Substitutions in a minibinder against a MoaD/ThiS family protein

The target was a MoaD/ThiS family protein from a Deltaproteobacteria bacterium.

Target sequence: MARVRVKLAGMIERRMVNQVYEEELEKELRLKELFERLDKKGGRSKRYFKQMLKLPIQPVLLINGEQSDLPEALEKVVKDGDEIALLMPMAGG

Starting binder sequence: NEYREMLILASIFIEGFKSRGIRDREELEEFIEQYKRVFKNFYGDSPEAEEIIRETEKIMRRLLQ

Predicted structure:
Amino acid sequence: MARVRVKLAGMIERRMVNQVYEEELEKELRLKELFERLDKKGGRSKRYFKQMLKLPIQPVLLINGEQSDLPEALEKVVKDGDEIALLMPMAGG
Amino acid sequence: NEYREMLILASIFIEGFKSRGIRDREELEEFIEQYKRVFKNFYGDSPEAEEIIRETEKIMRRLLQ
């Protein structure tokens, strides 16, 4: 069982998104599967991870304080104690 | 660790401030309030976060003027 914390911040459609999630994972998940799980919990209008990853402005992904490359990092298996941040550049756009 | 994340987030907000072309004080204050809300939500009332918030505010206010 893995306990993970996910932080999400950025501008989507000119609105600041500001979310913190704490999850317990009963099975191994890849990062993309974790993000999909979190989007499902937020409902249809709050699919923030899907929206951020589709934008032309590339978000910054941090895993335990170190930047990881997208989209490759989405295939990484999430580990117990992971601190994950997906940060949208706050550029105007 | 969390401190390194804070520094990176602060730099992202500073770059965002620059690129948004904020020109007046009302826009500056709104952006700063959004920034503070994110930091408080992520890190709580950590003394480290409060210090970084204060330093980042100084930078953004200086950039406006």

Every structure was computed, and every effect came from comparing predicted interfaces rather than from measurement.

1. I began with N41V, in the binder's second helix. The way I saw it, this was a loss for predicted binding. N41 had rested against target N18 and hydrogen-bonded to it, including to its backbone. A valine side chain cannot make such bonds, which may be why the variant had no reliable placement on the target.

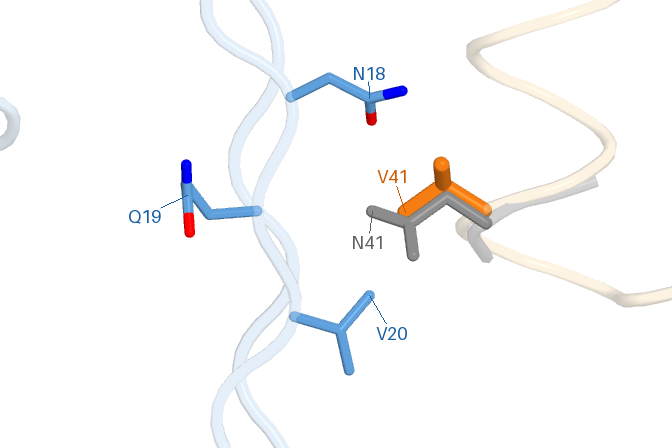
N41V near target N18, Q19 and V20, with the old side chain in gray, the new one in orange and target residues in blue. Only one of the repeated predictions is pictured each time, with dashes for its possible hydrogen bonds; a bond that most other predictions lack is treated as absent in the text.

2. Together, I12G, N41Y and F42L made predicted binding weaker. In the first helix, I12 had covered target V60, L87 and M90, while in the second, F42 had lain against target K7, L8, A9 and V20. Shrinking both probably cost nonpolar packing, but N41 changed too, and the modelled complex was too uncertain to separate the effects.

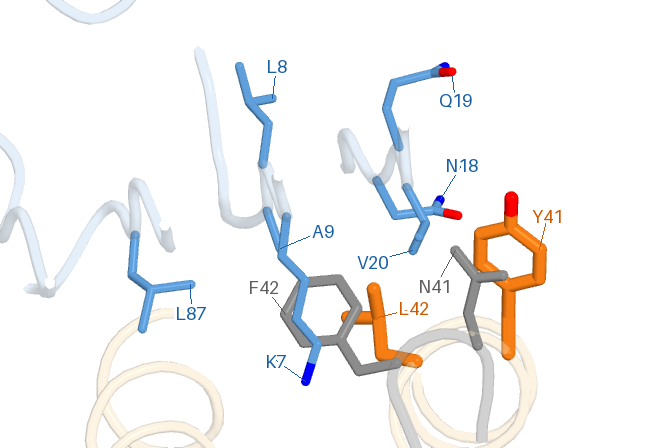
F42L and N41Y, with target K7, A9, N18 and V20.

3. Following N41F, the complex showed severely impaired binding in the prediction, with no dependable pose. An aromatic ring served no better than valine, so I inferred that this position needed asparagine's hydrogen bonds to target N18 more than hydrophobic bulk.

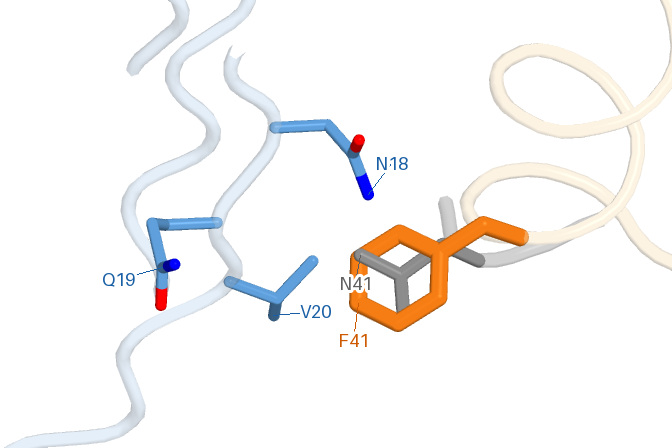
N41F beside target N18, Q19 and V20.

4. I read R4H, E5A and Q34W as a large loss for predicted binding. Binder R4 had bonded to the backbone of target G65, binder E5 had formed a salt bridge with target K7, and binder Q34 had leaned on target M16. Removing the charge pair was one plausible cause, though no trustworthy pose emerged to check it.

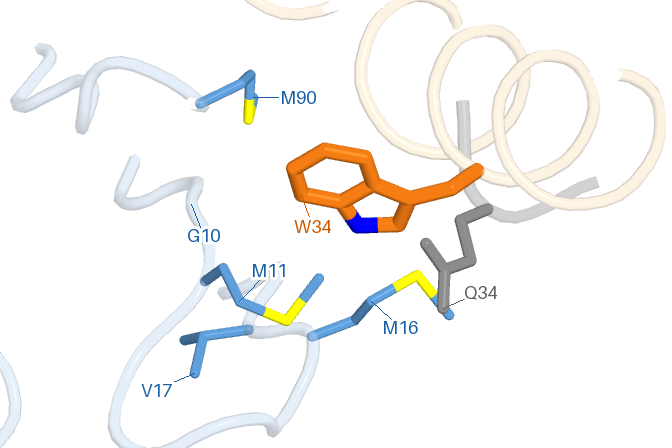
Q34W near target M11, M16 and M90.

5. N1S made predicted binding essentially no different, and the starting design remained the current lead. At the binder's tip, N1 had shared a backbone hydrogen bond with target N64, whereas serine held no consistent contact. That bond apparently counted for little.

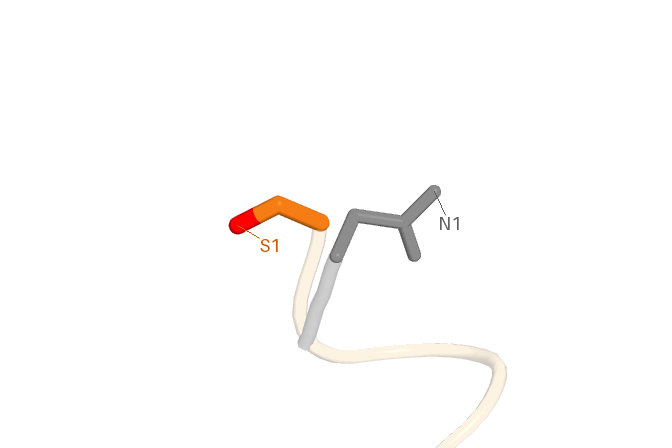
N1S, with no target residue near enough to be shown.

6. Following E2D, E5I and F31L, modelled binding was badly impaired, and the binder's placement became uncertain. E2 and E5 had both paired with target K7, while F31 had only grazed target M90. Shortening one acid and removing the other may have left that lysine poorly matched.

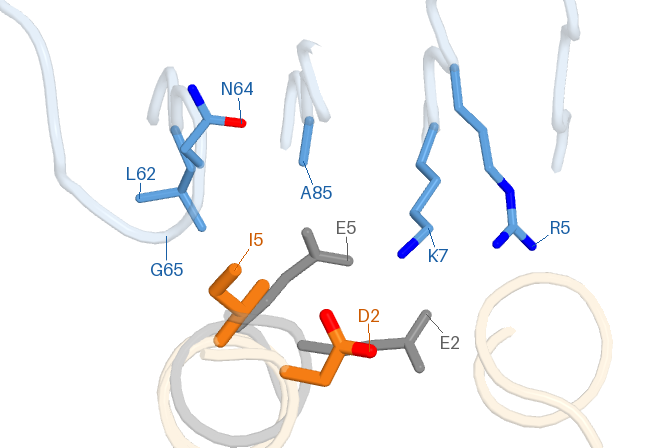
E5I and E2D overlaid on the earlier pose, near target K7, L62 and A85.

7. As I saw it, N1Y was a predicted loss for binding. Tyrosine lay against target N64 in place of the backbone hydrogen bond. Serine had given up the same bond harmlessly, so the bulky ring seemed the likelier problem.

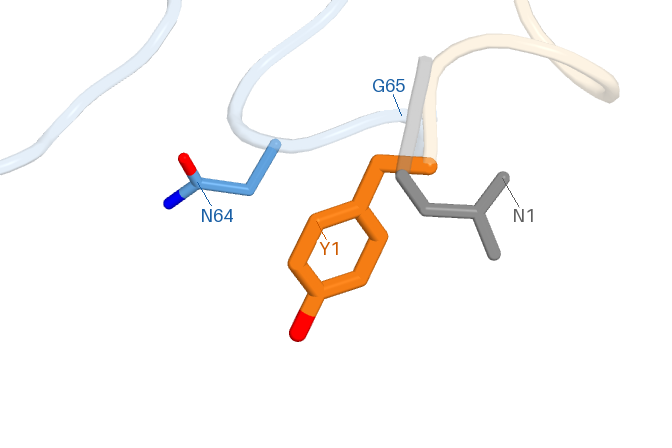
N1Y beside target N64 and G65.

8. I12V made computed binding weaker. The smaller side chain kept target V60 and L87 but exchanged M90 for P89. Elsewhere, binder R20 settled against target M90, and binder E2 lost its salt bridge to target K7, suggesting that trimming one carbon had shifted the wider interface.

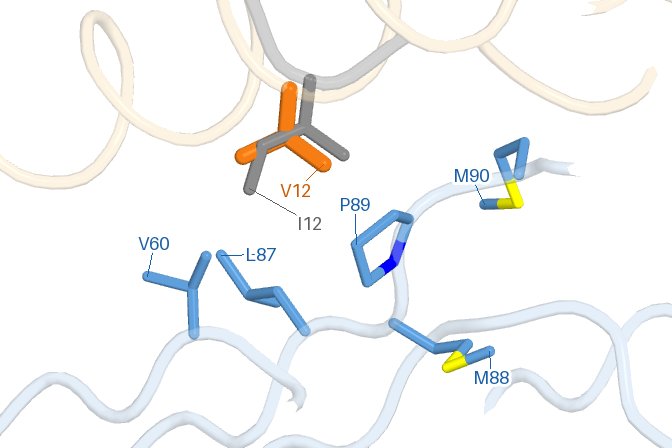
I12V among target V60, L87, P89 and M90.

9. Following E2S, L9F, F13M and R37V, the complex showed greatly impaired predicted binding and no credible arrangement. Binder L9 had touched target L87, and binder F13 had met target M16 and M90. Reshaping this hydrophobic patch could have hurt, as could losing the acid facing target K7 or disturbing binder R37's backbone bond to target N18.

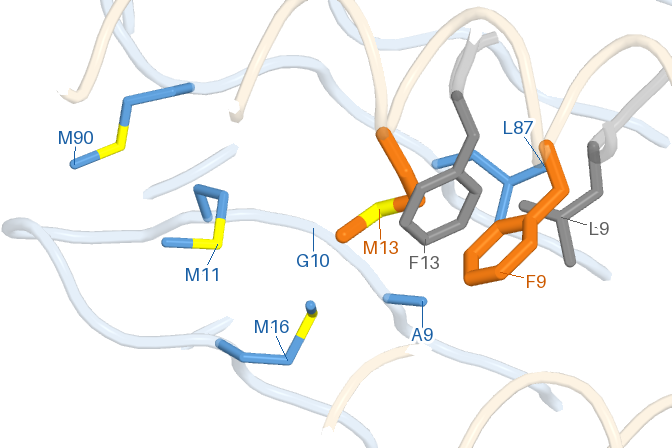
F13M and L9F near target M16, L87 and M90.

10. To my eye, I12L was a gain for predicted binding, and it became the current lead. Leucine kept only target L87 from isoleucine's partners. Binder R20 gained contact with target M11, while binder E2 came close to the similarly charged target E83. These contacts did not readily explain the gain; perhaps leucine's shape simply suited the helix better.

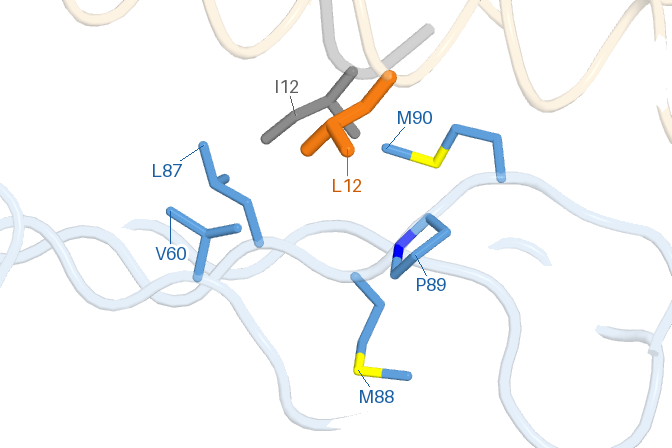
I12L among target V60, L87, P89 and M90.

11. N1S, now on the L12 background, made predicted binding much the same and was not kept. Both residues merely brushed target N64 and G65. Binder R20 lost its contacts with target M11 and the M90 backbone, hinting that those were dispensable.

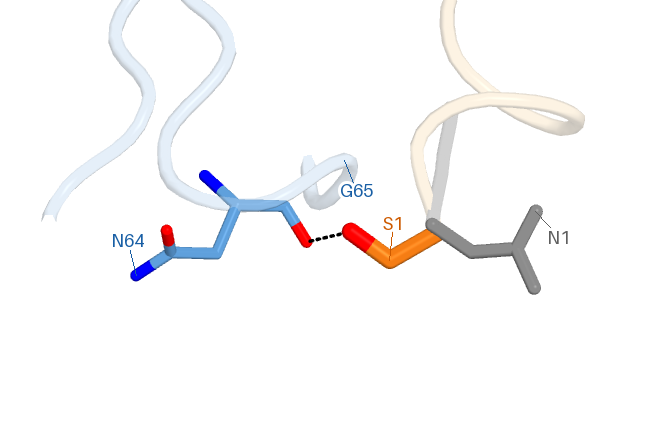
N1S beside target N64 and G65.

12. Following S11G, R37D, E50K and K58E, modelled binding was about unchanged, so the current lead stayed. Binder positions 11, 50 and 58 had no lasting target contact before or after. D37 made a backbone hydrogen bond to target N18, which R37 had only skimmed in the current lead, and binder Q34 regained target M16, without net benefit.

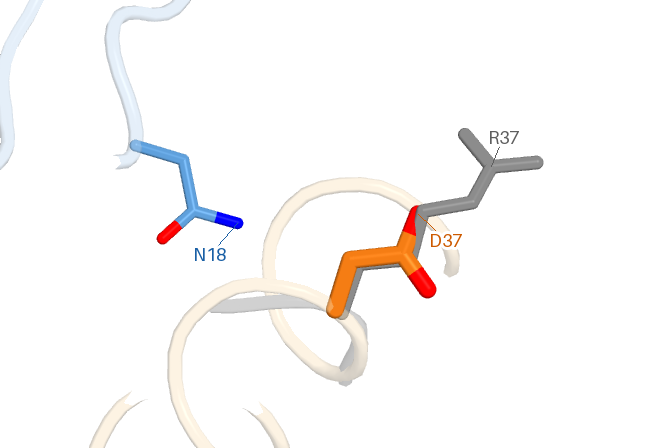
R37D beside target N18.

13. I counted L9F, L12K, G16L and R20Y as a heavy loss for predicted binding. No convincing pose remained. Lysine put a charge where leucine had met the nonpolar target L87, and binder position 16 gained bulk close to target M90 and A91. Either could have hurt, but neither was tested alone.

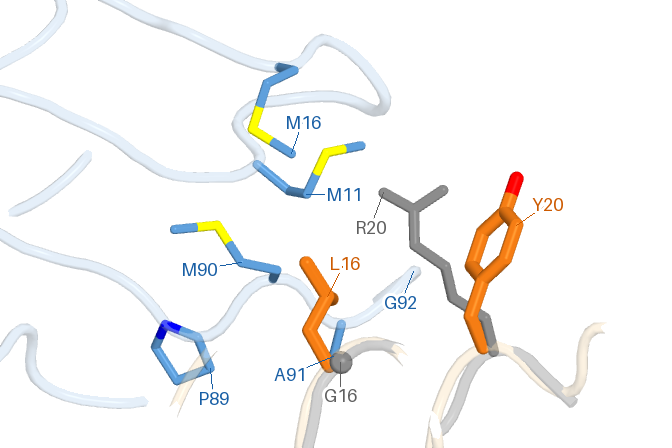
R20Y and G16L overlaid on the earlier pose, near target M11, M90 and A91.

14. E5Q, F13L, R37E and F42Y made predicted binding far weaker and left the docking unresolved. Glutamine removed a charge facing target K7, leucine removed the ring against target M16 and M90, and tyrosine added a hydroxyl to a well-packed phenylalanine. I could not assign the damage to any one substitution.

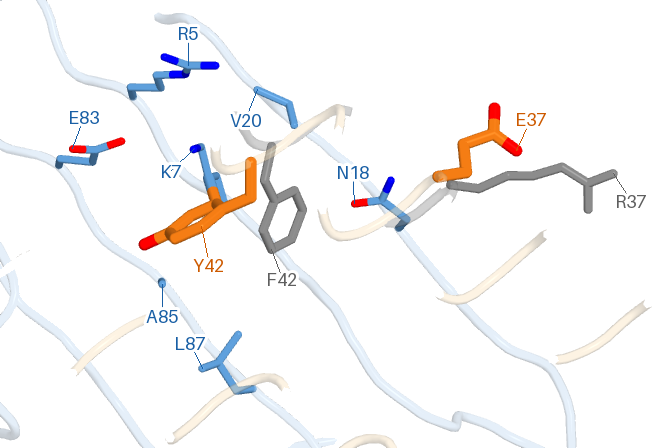
F42Y and R37E with target R5, K7, N18 and V20.

15. Following R4T, E5W, S19N and F42W, computed binding was sharply impaired, again without a reliable pose. Binder R4 and S19 had made only glancing contacts. I therefore suspected the tryptophans: one replaced an acid paired with target K7, and the other may have been too large for the site around target A9 and V20.

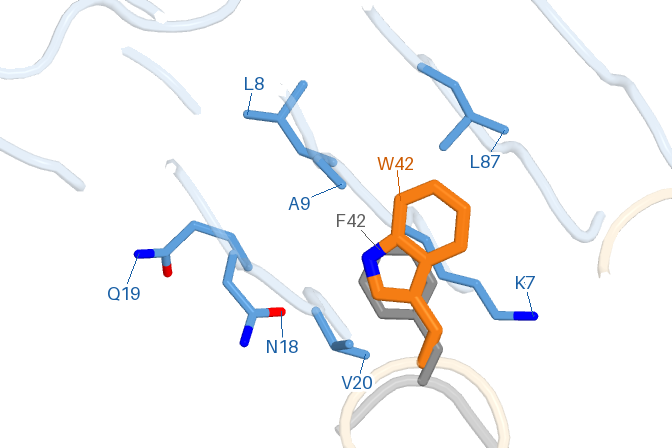
F42W overlaid on the earlier pose, near target K7, L8, A9 and V20.

16. The way I saw it, N1S, R4K, R20L and R37D were a predicted gain, and all passed into the current lead. K4 formed a salt bridge with target E66, and L20 rested on target A91 in place of arginine's contacts with M11 and M90. D37's backbone bonded to target N18, and binder Q34 met target M16. Since N1S and R37D had appeared in neutral variants, K4 and L20 were tempting explanations, but neither was isolated.

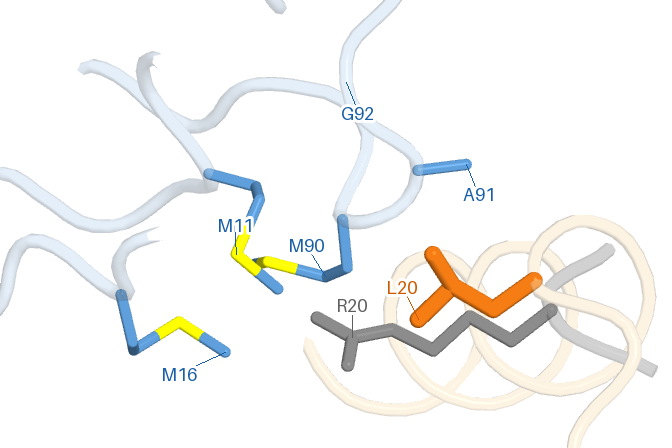
R20L near target M11, M90 and A91.

17. I8V, F13Y, L20I and F31Y made modelled binding much weaker. V8 kept target L62, and I20 reached target G92 as well as A91. However, Y13 lost target M16, Y31 loosened from target M90, and binder D37 and V38 lost their respective contacts with target N18 and M16. The added hydroxyls may have suited this methionine-rich surface poorly.

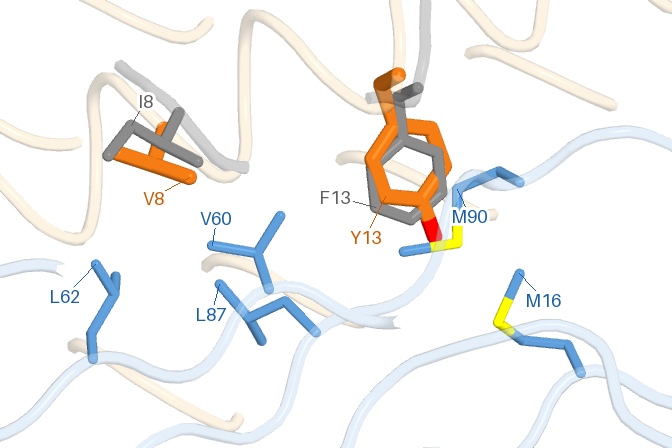
I8V and F13Y with target M16, L62 and M90.

18. Following Y35F, S46D and I53V, the complex showed improved predicted binding, and these substitutions were kept. They lay in the binder's second helix, a loop and the third helix, none in sustained contact with the target, and binder I8 even lost its packing against target L62. The contacts did not explain the gain, though a subtle change in the binder's own fold might.

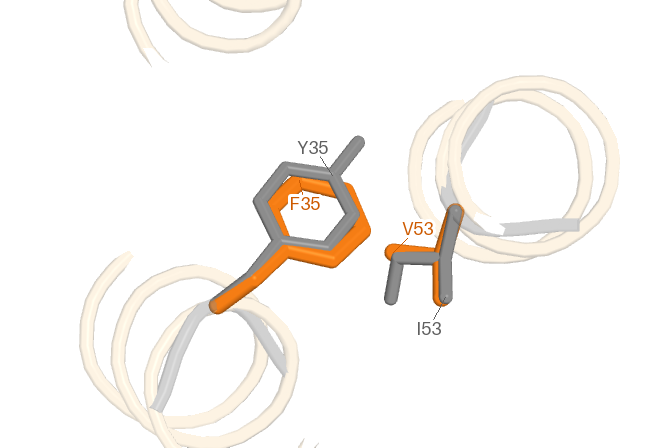
Y35F and I53V, with no target residue near enough to be shown.

That variant was the best overall, with far better predicted binding than the start and a confidently modelled interface. It carried N1S, R4K, I12L, R20L, Y35F, R37D, S46D and I53V.

Final binder sequence: SEYKEMLILASLFIEGFKSLGIRDREELEEFIEQFKDVFKNFYGDDPEAEEIVRETEKIMRRLLQ

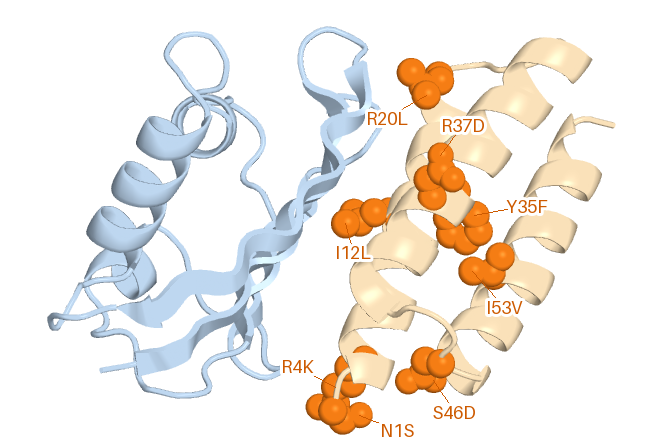
The whole final complex, with the target in pale blue, the binder in pale orange and side chains that differ from the start as orange spheres.

So what did this target want? The predictions favored a hydrophobic binder face: leucines at 9 and 12 against target L87, phenylalanine at 13 against target M16 and M90, and phenylalanine at 42 over target K7, L8, A9 and V20. Around it, they favored binder N41 hydrogen-bonding to target N18 and glutamates at 2 and 5 facing target K7. Binder K4 near target E66 and binder L20 on target A91 were favored only as part of a group.

The clearest things to avoid, from single substitutions in the binder, were a hydrophobic residue at 41, valine at 12 and tyrosine at 1. Less directly, the combined variants argued against removing the acid at 5, putting a charge at 12, or replacing the phenylalanines at 13 and 42, even with other aromatics.